# Editing a minibinder against a CHY zinc finger protein

The target is a CHY zinc finger protein from Lactobacillales, possibly a single domain of it.

Target sequence: MSINYVQQIYGTQLDEAGRCCHYQKEEDVVALKCGRCQTYYACFKCHDEWETHHFHAIDRADLAPVMCGACHQTLSYEQYQTQRCPYCAHAFNPGCSLHHEIYFK

The binder is a 70-residue minibinder.

Starting sequence: QLPPQIEHFLSKFEPEEADLRERVRAIVAAQQALLGSQGAVDWFFENMLPEVKAELERQRAARRAAQQHQ

Folding the sequences together gives this model.
């Protein structure tokens, strides 16, 4: 019953922590919210495979631009930037910064 | 009823696309009966998703063109 309000992560061939077929390192647990459709996807490639629009960078001031797939808690941009989940301590992949301009504006 | 990934995809259809949406729903439901939820998602991704996306874009483009000529 309590899981009815857990936000869903979408993507291709996801594991329990939201790692998709494109990014499978232990730390690849961050899901990103698209600024247009407000849906959490494991990565922009997963998003663009399923949606009829391209991933839209989200405003950094958004209340919950990121979700940790390991514990399914949403994070602010500032919490995400610490490179670790403040709720479950799972480390995030620092290499995700290579795609920063795709995800954030 | 259908897997969440499929329900999410179908939720993005416009009202004018209802016939296509219901056909896709029926096909995926049949595959789900055969393959289970994850199997149906994988099957749809591999076998139908690109064609359904292309048809959605074609219908949307046709509606835009019709609006510009009216």
């Amino acid at each position: 019953m309590s899981i009815n309000y857990v936000q869903q992560i979408y993507g291709t061939q996801l594991d329990e922590a939201g790692r998709c077929c494109h990014y499978q390192k232990e730390e690849d647990v961050v899901a990103l919210k698209c600024g247009r459709c407000q849906t959490y996807y494991a990565c922009f490639k997963c998003h663009d495979e399923w949606e009829t629009h391209h991933f839209h960078a989200i405003d950094r001031a958004d209340l919950a631009p990121v979700m940790c797939g390991a514990c399914h808690q949403t994070l602010s941009y500032e919490q995400y930037q610490t490179q670790r989940c403040p709720y479950c301590a799972h480390a995030f992949n620092p290499g995700c910064s290579l795609h920063h301009e795709i995800y954030f504006k | 009823q259908l897997p969440p990934q499929i329900e999410h995809f179908l939720s993005k259809f416009e009202p004018e696309e209802a016939d296509l949406r219901e056909r896709v729903r029926a096909i995926v439901a049949a595959q789900q009966a055969l393959l289970g939820s994850q199997g149906a998602v994988d099957w749809f991704f591999e076998n139908m998703l690109p064609e359904v996306k292309a048809e959605l874009e074609r219908q949307r483009a046709a509606r835009r063109a019709a609006q510009q000529h009216q």

The site on the target spans helical residues D48, E49 and W50, strand residues T39 and Y41, and loop residues Q8, Y10, G11, T12, Q13, C37, E51 and T52. The binder faces it with helices 1 and 3.

All structures and binding changes here come from computation, not experiment. Each trial edits the binder and is compared with the baseline, the best design so far.

## Trial 1: K53→L

K53, on binder helix 3, hydrogen-bonds to the backbone of target D48, E49 and E51 and packs against E49. What does leucine do here?

Result: The edit is predicted to diminish binding, and no reliable pose emerges. Leucine has no amine to offer backbone carbonyls, which probably explains the loss.

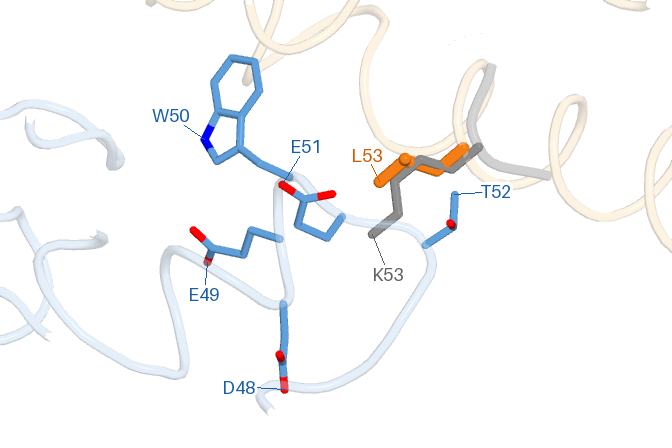
K53→L beside target D48 through T52, with the old side chain gray, the new one orange and target residues blue. Dashes in these pictures mark polar contacts in a single prediction; a bond that most other predictions lack is treated as absent in the text.

## Trial 2: L49→I

Binder L49, on helix 3, rests against target W50. How does its isomer fare?

Result: The calculation disfavors isoleucine and leaves the pose uncertain. Branching at the beta carbon, next to the backbone, may suit the helix and the tryptophan ring less well.

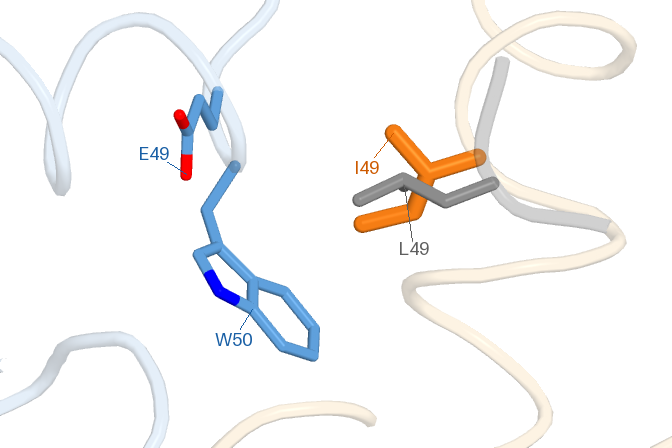
L49→I near target E49 and W50.

## Trial 3: F45→H

F45, on binder helix 3, packs against target T12, E49 and W50. What happens with a smaller, polar ring?

Result: Histidine is predicted to boost binding greatly, and H45 enters the baseline. It still touches T12 and W50 and now hydrogen-bonds to E49. The likely advantage is a ring that both packs and satisfies a polar neighbor, which phenylalanine cannot do.

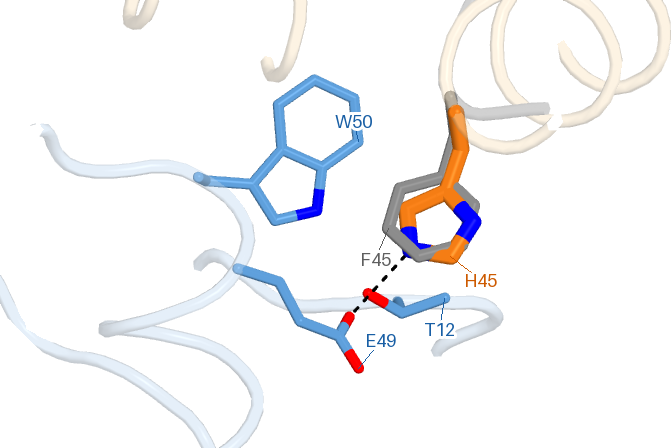
F45→H with target T12, E49 and W50.

## Trial 4: V41→A / F44→S

Binder V41 and F44, on helix 3, both contact target W50. What follows from shrinking them together?

Result: The pair is computed to be highly unfavorable, with no dependable pose. Lost hydrophobic cover around W50 is a plausible cause, though the two effects cannot be separated.

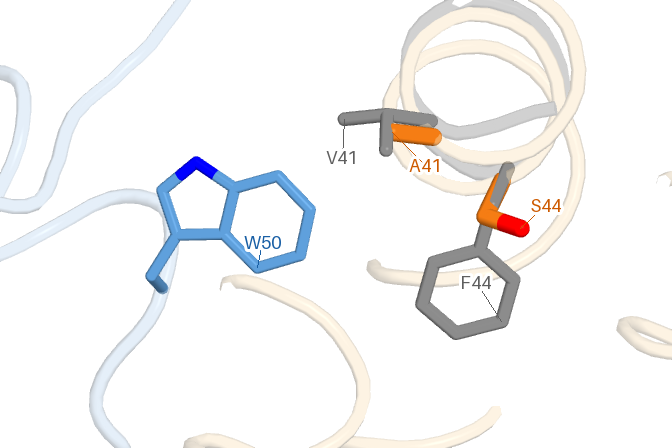
V41→A / F44→S beside target W50.

## Trial 5: V41→I

Binder V41 lies against target W50. How does one extra carbon affect the fit?

Result: Predicted binding diminishes. I41 still packs on W50, so the contacts do not explain the drop; the space may simply fit valine better.

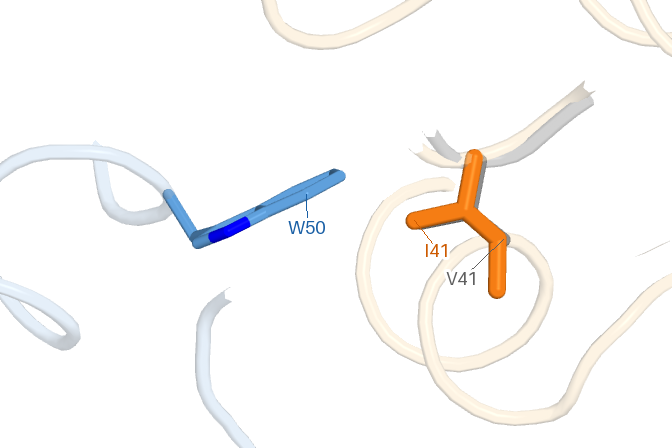
V41→I next to target W50.

## Trial 6: H45→F / E57→D

On binder helix 3, H45 packs against target T12 and W50 and hydrogen-bonds to E49, while E57 grazes T52. What comes of restoring phenylalanine and shortening the acid?

Result: The calculation strongly disfavors the pair and cannot place the binder confidently. Trial 3 suggests that losing histidine could account for this, but the effect of D57 alone is unknown.

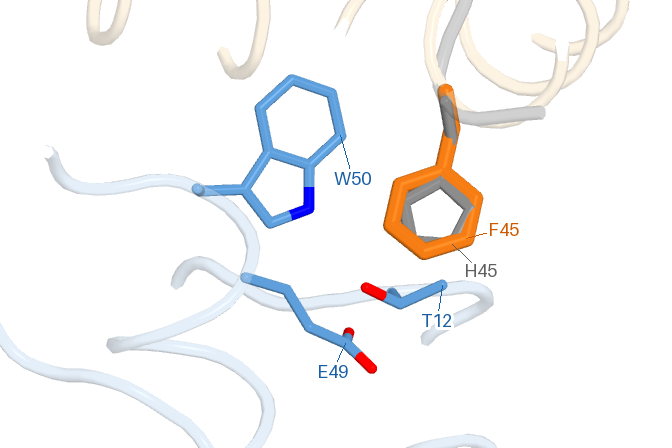
H45→F with target T12, E49 and W50.

## Trial 7: Q5→R

Q5, on binder helix 1, packs against target Y10 and W50 and hydrogen-bonds to the G11 backbone. How does arginine compare?

Result: A large loss of binding is predicted, and the pose becomes unreliable. A bulky, charged group may be hard to accommodate between these aromatic residues.

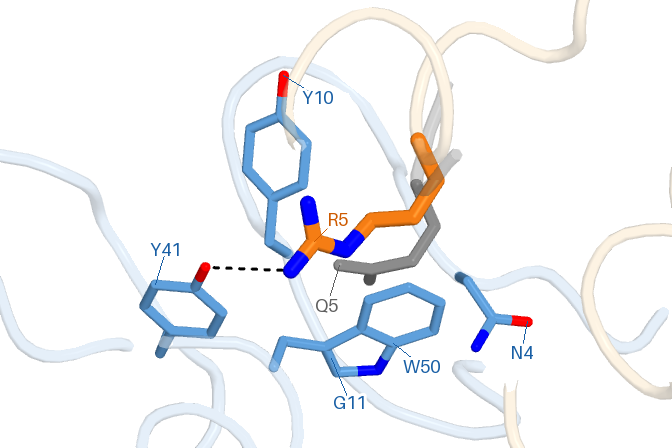
Q5→R among target N4, Y10, G11, Y41 and W50.

## Trial 8: V41→N

Binder V41 presents a nonpolar surface to target W50. What if it becomes an amide?

Result: Asparagine is computed to be very unfavorable. N41 still touches W50, but probably pays for shielding its polar group from water without gaining a hydrogen bond to the target.

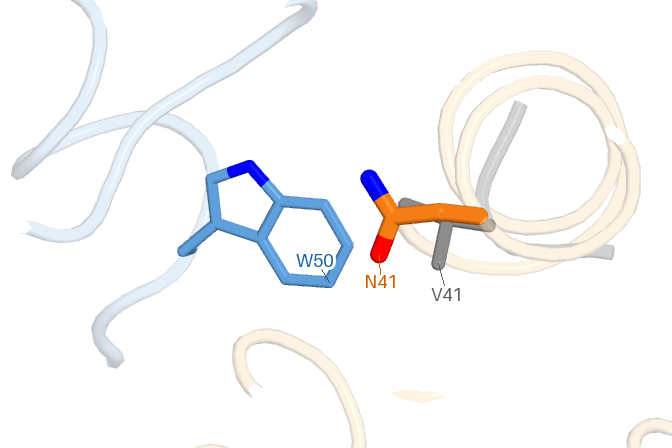
V41→N against target W50.

## Trial 9: V41→L / L49→Y

Binder V41 and L49 each pack on target W50. What is the effect of enlarging both?

Result: This combination is predicted to diminish binding sharply, and no trustworthy pose is found. Crowding around W50 is possible, but neither edit can be singled out.

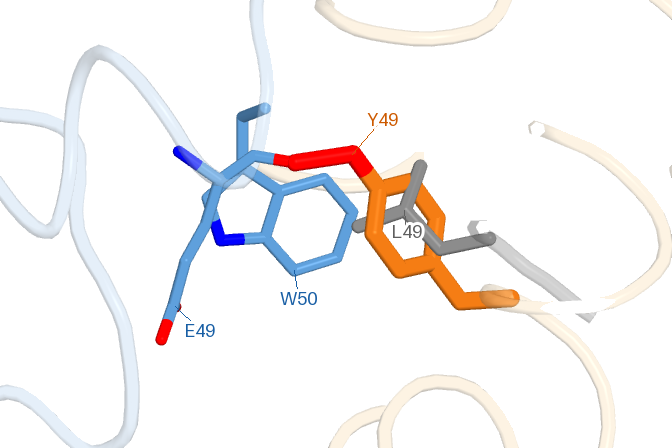
L49→Y near target E49 and W50.

## Trial 10: K53→A

In the current baseline, binder K53 bonds to the backbone of target D48, E49 and E51 and packs against E49 and T52. What happens when it is cut back to a methyl group?

Result: Alanine is heavily disfavored by the calculation, and the binder's placement is uncertain. It lacks both the amine and the long stem, so it presumably loses the hydrogen bonds and the packing.

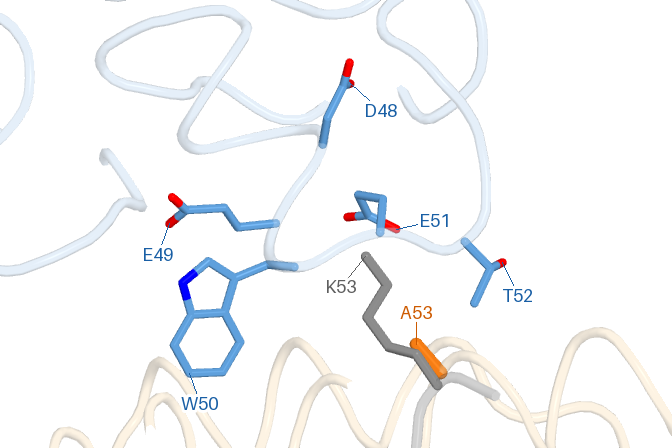
K53→A beside target D48 through T52.

## Trial 11: D42→N

D42, on binder helix 3, only brushes target Q13. Does removing its charge matter?

Result: Predicted binding is essentially unchanged, and the baseline keeps D42. N42 makes the same marginal contact, suggesting that this charge contributes little.

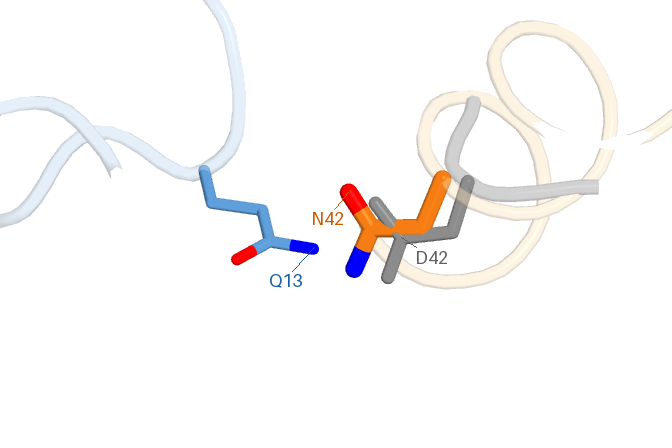
D42→N near target Q13.

## Trial 12: K53→R

Binder K53 reaches the backbone of target D48, E49 and E51 while lying against E49 and T52. How does another positive residue perform?

Result: Arginine is computed to be strongly unfavorable and yields no reliable pose. Charge alone seems insufficient: the broad, flat guanidinium may not fit where lysine's compact amine does.

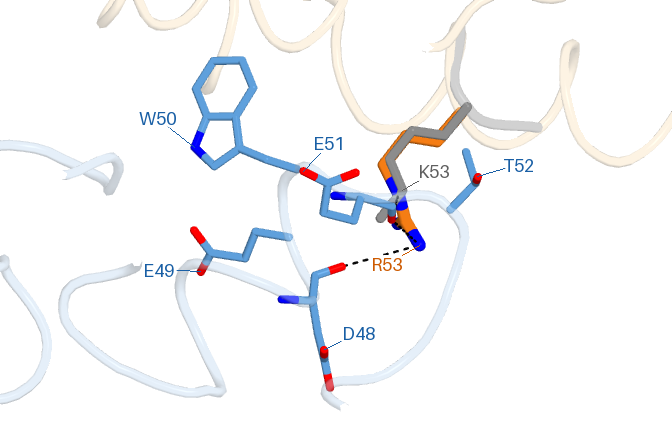
K53→R with target D48 through T52.

## Trial 13: I6→V / F44→Y

I6 on binder helix 1 and F44 on helix 3 both touch target W50. What comes of trimming one and adding a hydroxyl to the other?

Result: The calculation disfavors the pair by a wide margin, leaving the pose in doubt. Valine might open a gap, or tyrosine might bury an unpaired hydroxyl; this trial cannot distinguish the two.

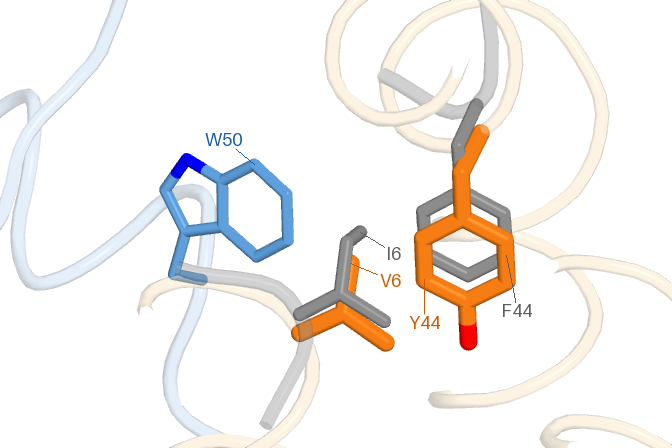
I6→V / F44→Y around target W50.

## Trial 14: L49→V

Binder L49 packs against target W50. How does a shorter hydrophobic side chain do?

Result: Valine is predicted to diminish binding, although it keeps the W50 contact. Like isoleucine it is beta-branched, so leucine's shape or greater helix propensity may be what matters.

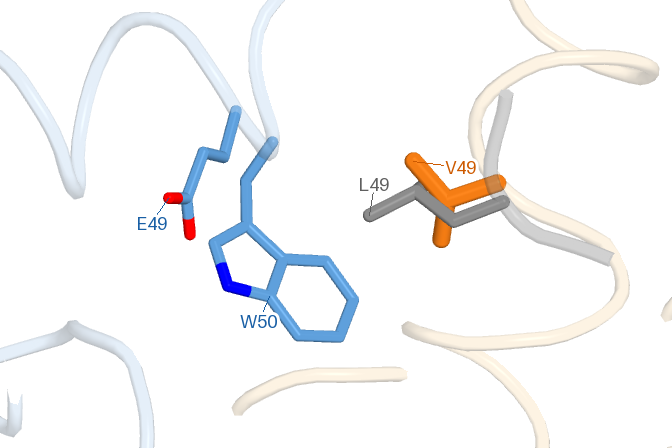
L49→V beside target E49 and W50.

## Trial 15: K53→R / E57→R

Binder K53 bonds to the backbone of target D48, E49 and E51 and contacts E49 and T52, while E57 skims T52. What do two arginines do near this acidic stretch?

Result: Computed binding falls steeply, with no dependable pose. K53→R alone behaves similarly, so R57 offers no evident rescue, and its own effect remains unclear.

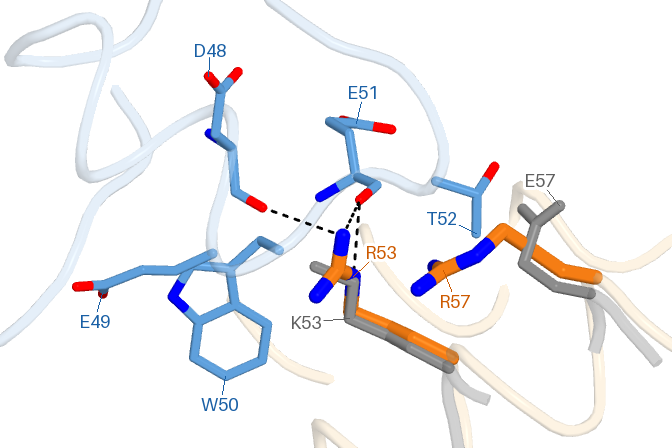
K53→R / E57→R facing target D48 through T52.

## Trial 16: Q5→M

Binder Q5 sits against target Y10 and W50 and hydrogen-bonds to the G11 backbone. What happens with a nonpolar side chain of similar length?

Result: The calculation favors methionine, and M5 joins H45 in the baseline. The G11 hydrogen bond is gone, but M5 packs against Y10, G11, Y41 and W50, and binder H8 gains a hydrogen bond to target Y41. This aromatic patch appears to suit a flexible, hydrophobic chain better than glutamine or arginine.

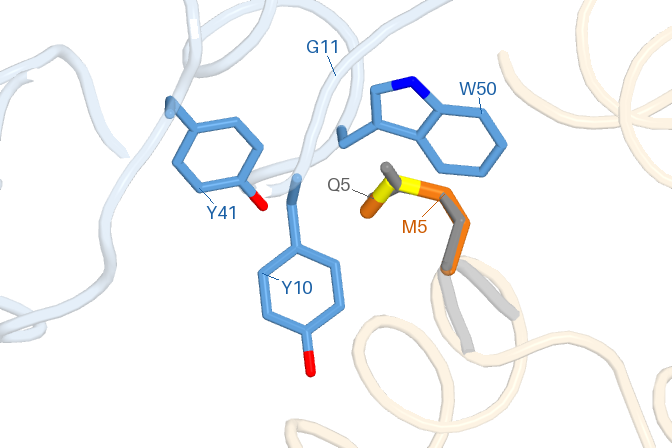
Q5→M among target Y10, G11, Y41 and W50.

## Trial 17: K53→R

With M5 in place, binder K53 still bonds to the backbone of target D48, E49 and E51 and packs on E49. How does arginine fare in this setting?

Result: It is again predicted to diminish binding greatly. R53 keeps only the backbone bond to E51, supporting the idea that lysine's geometry lets it engage the whole stretch.

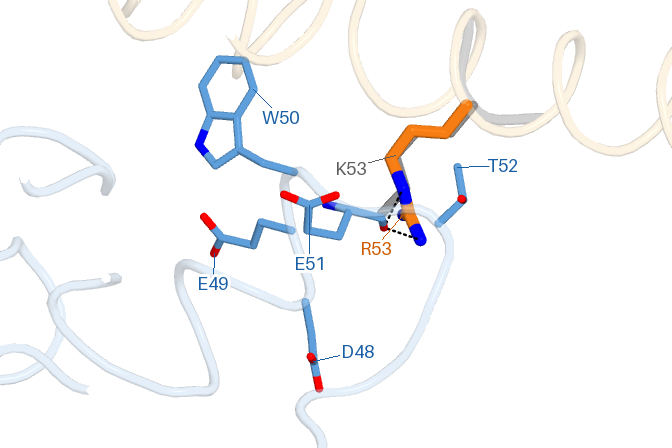
K53→R alongside target D48 through T52.

## Trial 18: I6→M / E57→L

Binder I6 packs on target W50, while E57 now has no consistent target contact. What do methionine and leucine bring?

Result: Together they are computed to be favorable, and both enter the baseline. M6 keeps the W50 contact, and L57 packs against target T52. The gain could reflect a more adaptable fit at W50, the added packing, or removal of an acid near an acidic surface. Neither edit is tested alone.

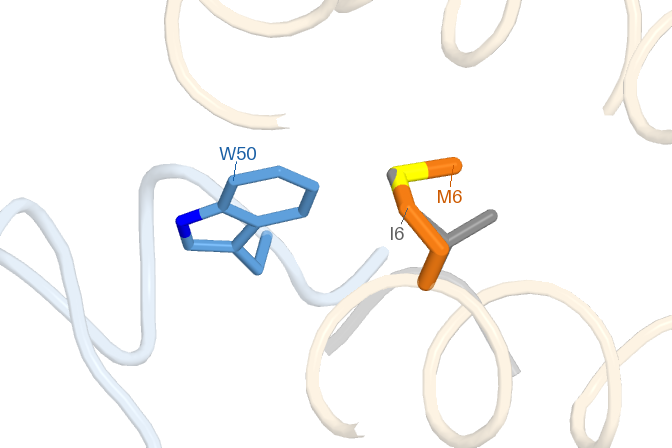
I6→M against target W50.

## Trial 19: R60→L

R60, on binder helix 3, hydrogen-bonds to target T52. What changes with leucine there?

Result: The calculation is about neutral, so R60 stays. L60 makes no lasting target contact, and packing on T52 shifts from binder L57 to K53. The hydrogen bond seems dispensable, or else the rearrangement offsets its loss.

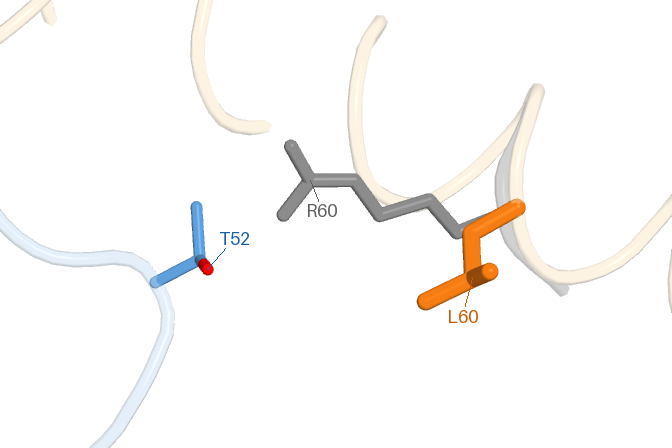
R60→L near target T52.

## The best design

The best design is the baseline from trial 18, carrying Q5→M / I6→M / F45→H / E57→L. It is predicted to bind far better than the starting design, and its modelled interface is confident.

Final sequence: QLPPMMEHFLSKFEPEEADLRERVRAIVAAQQALLGSQGAVDWFHENMLPEVKAELLRQRAARRAAQQHQ

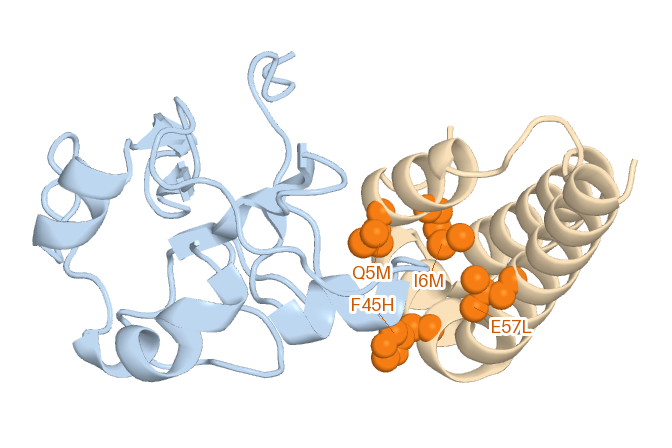
The final complex, with the target pale blue, the binder pale orange and side chains that differ from the start shown as orange spheres.

## What this target wants from a binder

The predictions favor a close-fitting, mostly hydrophobic enclosure for target W50, formed by binder M5, M6, F9, V41, F44, H45 and L49. Valine is preferred at 41 over isoleucine or asparagine, and leucine at 49 over beta-branched residues. At 5, methionine is favored, reaching target Y10 and Y41 as well. Evidence for M6, F44 and the T52 contact made by L57 comes only from paired edits.

Beside this enclosure, the predictions favor precisely placed polar groups: histidine at binder 45 to hydrogen-bond with target E49, and lysine at 53 to engage the backbone of D48, E49 and E51. Binder H8 bonds to target Y41 and E51, and K12 forms a salt bridge with E51, although these two, like F9, are never varied. Binder positions 42 and 60 each tolerate the one replacement tried.

The calculations argue against arginine at 5, any of the tested replacements for K53, and shrinking or enlarging the helix 3 residues around W50 in the pairs tried. Even conservative swaps can lower predicted binding here, which suggests that side-chain shape matters as much as charge or hydrophobicity.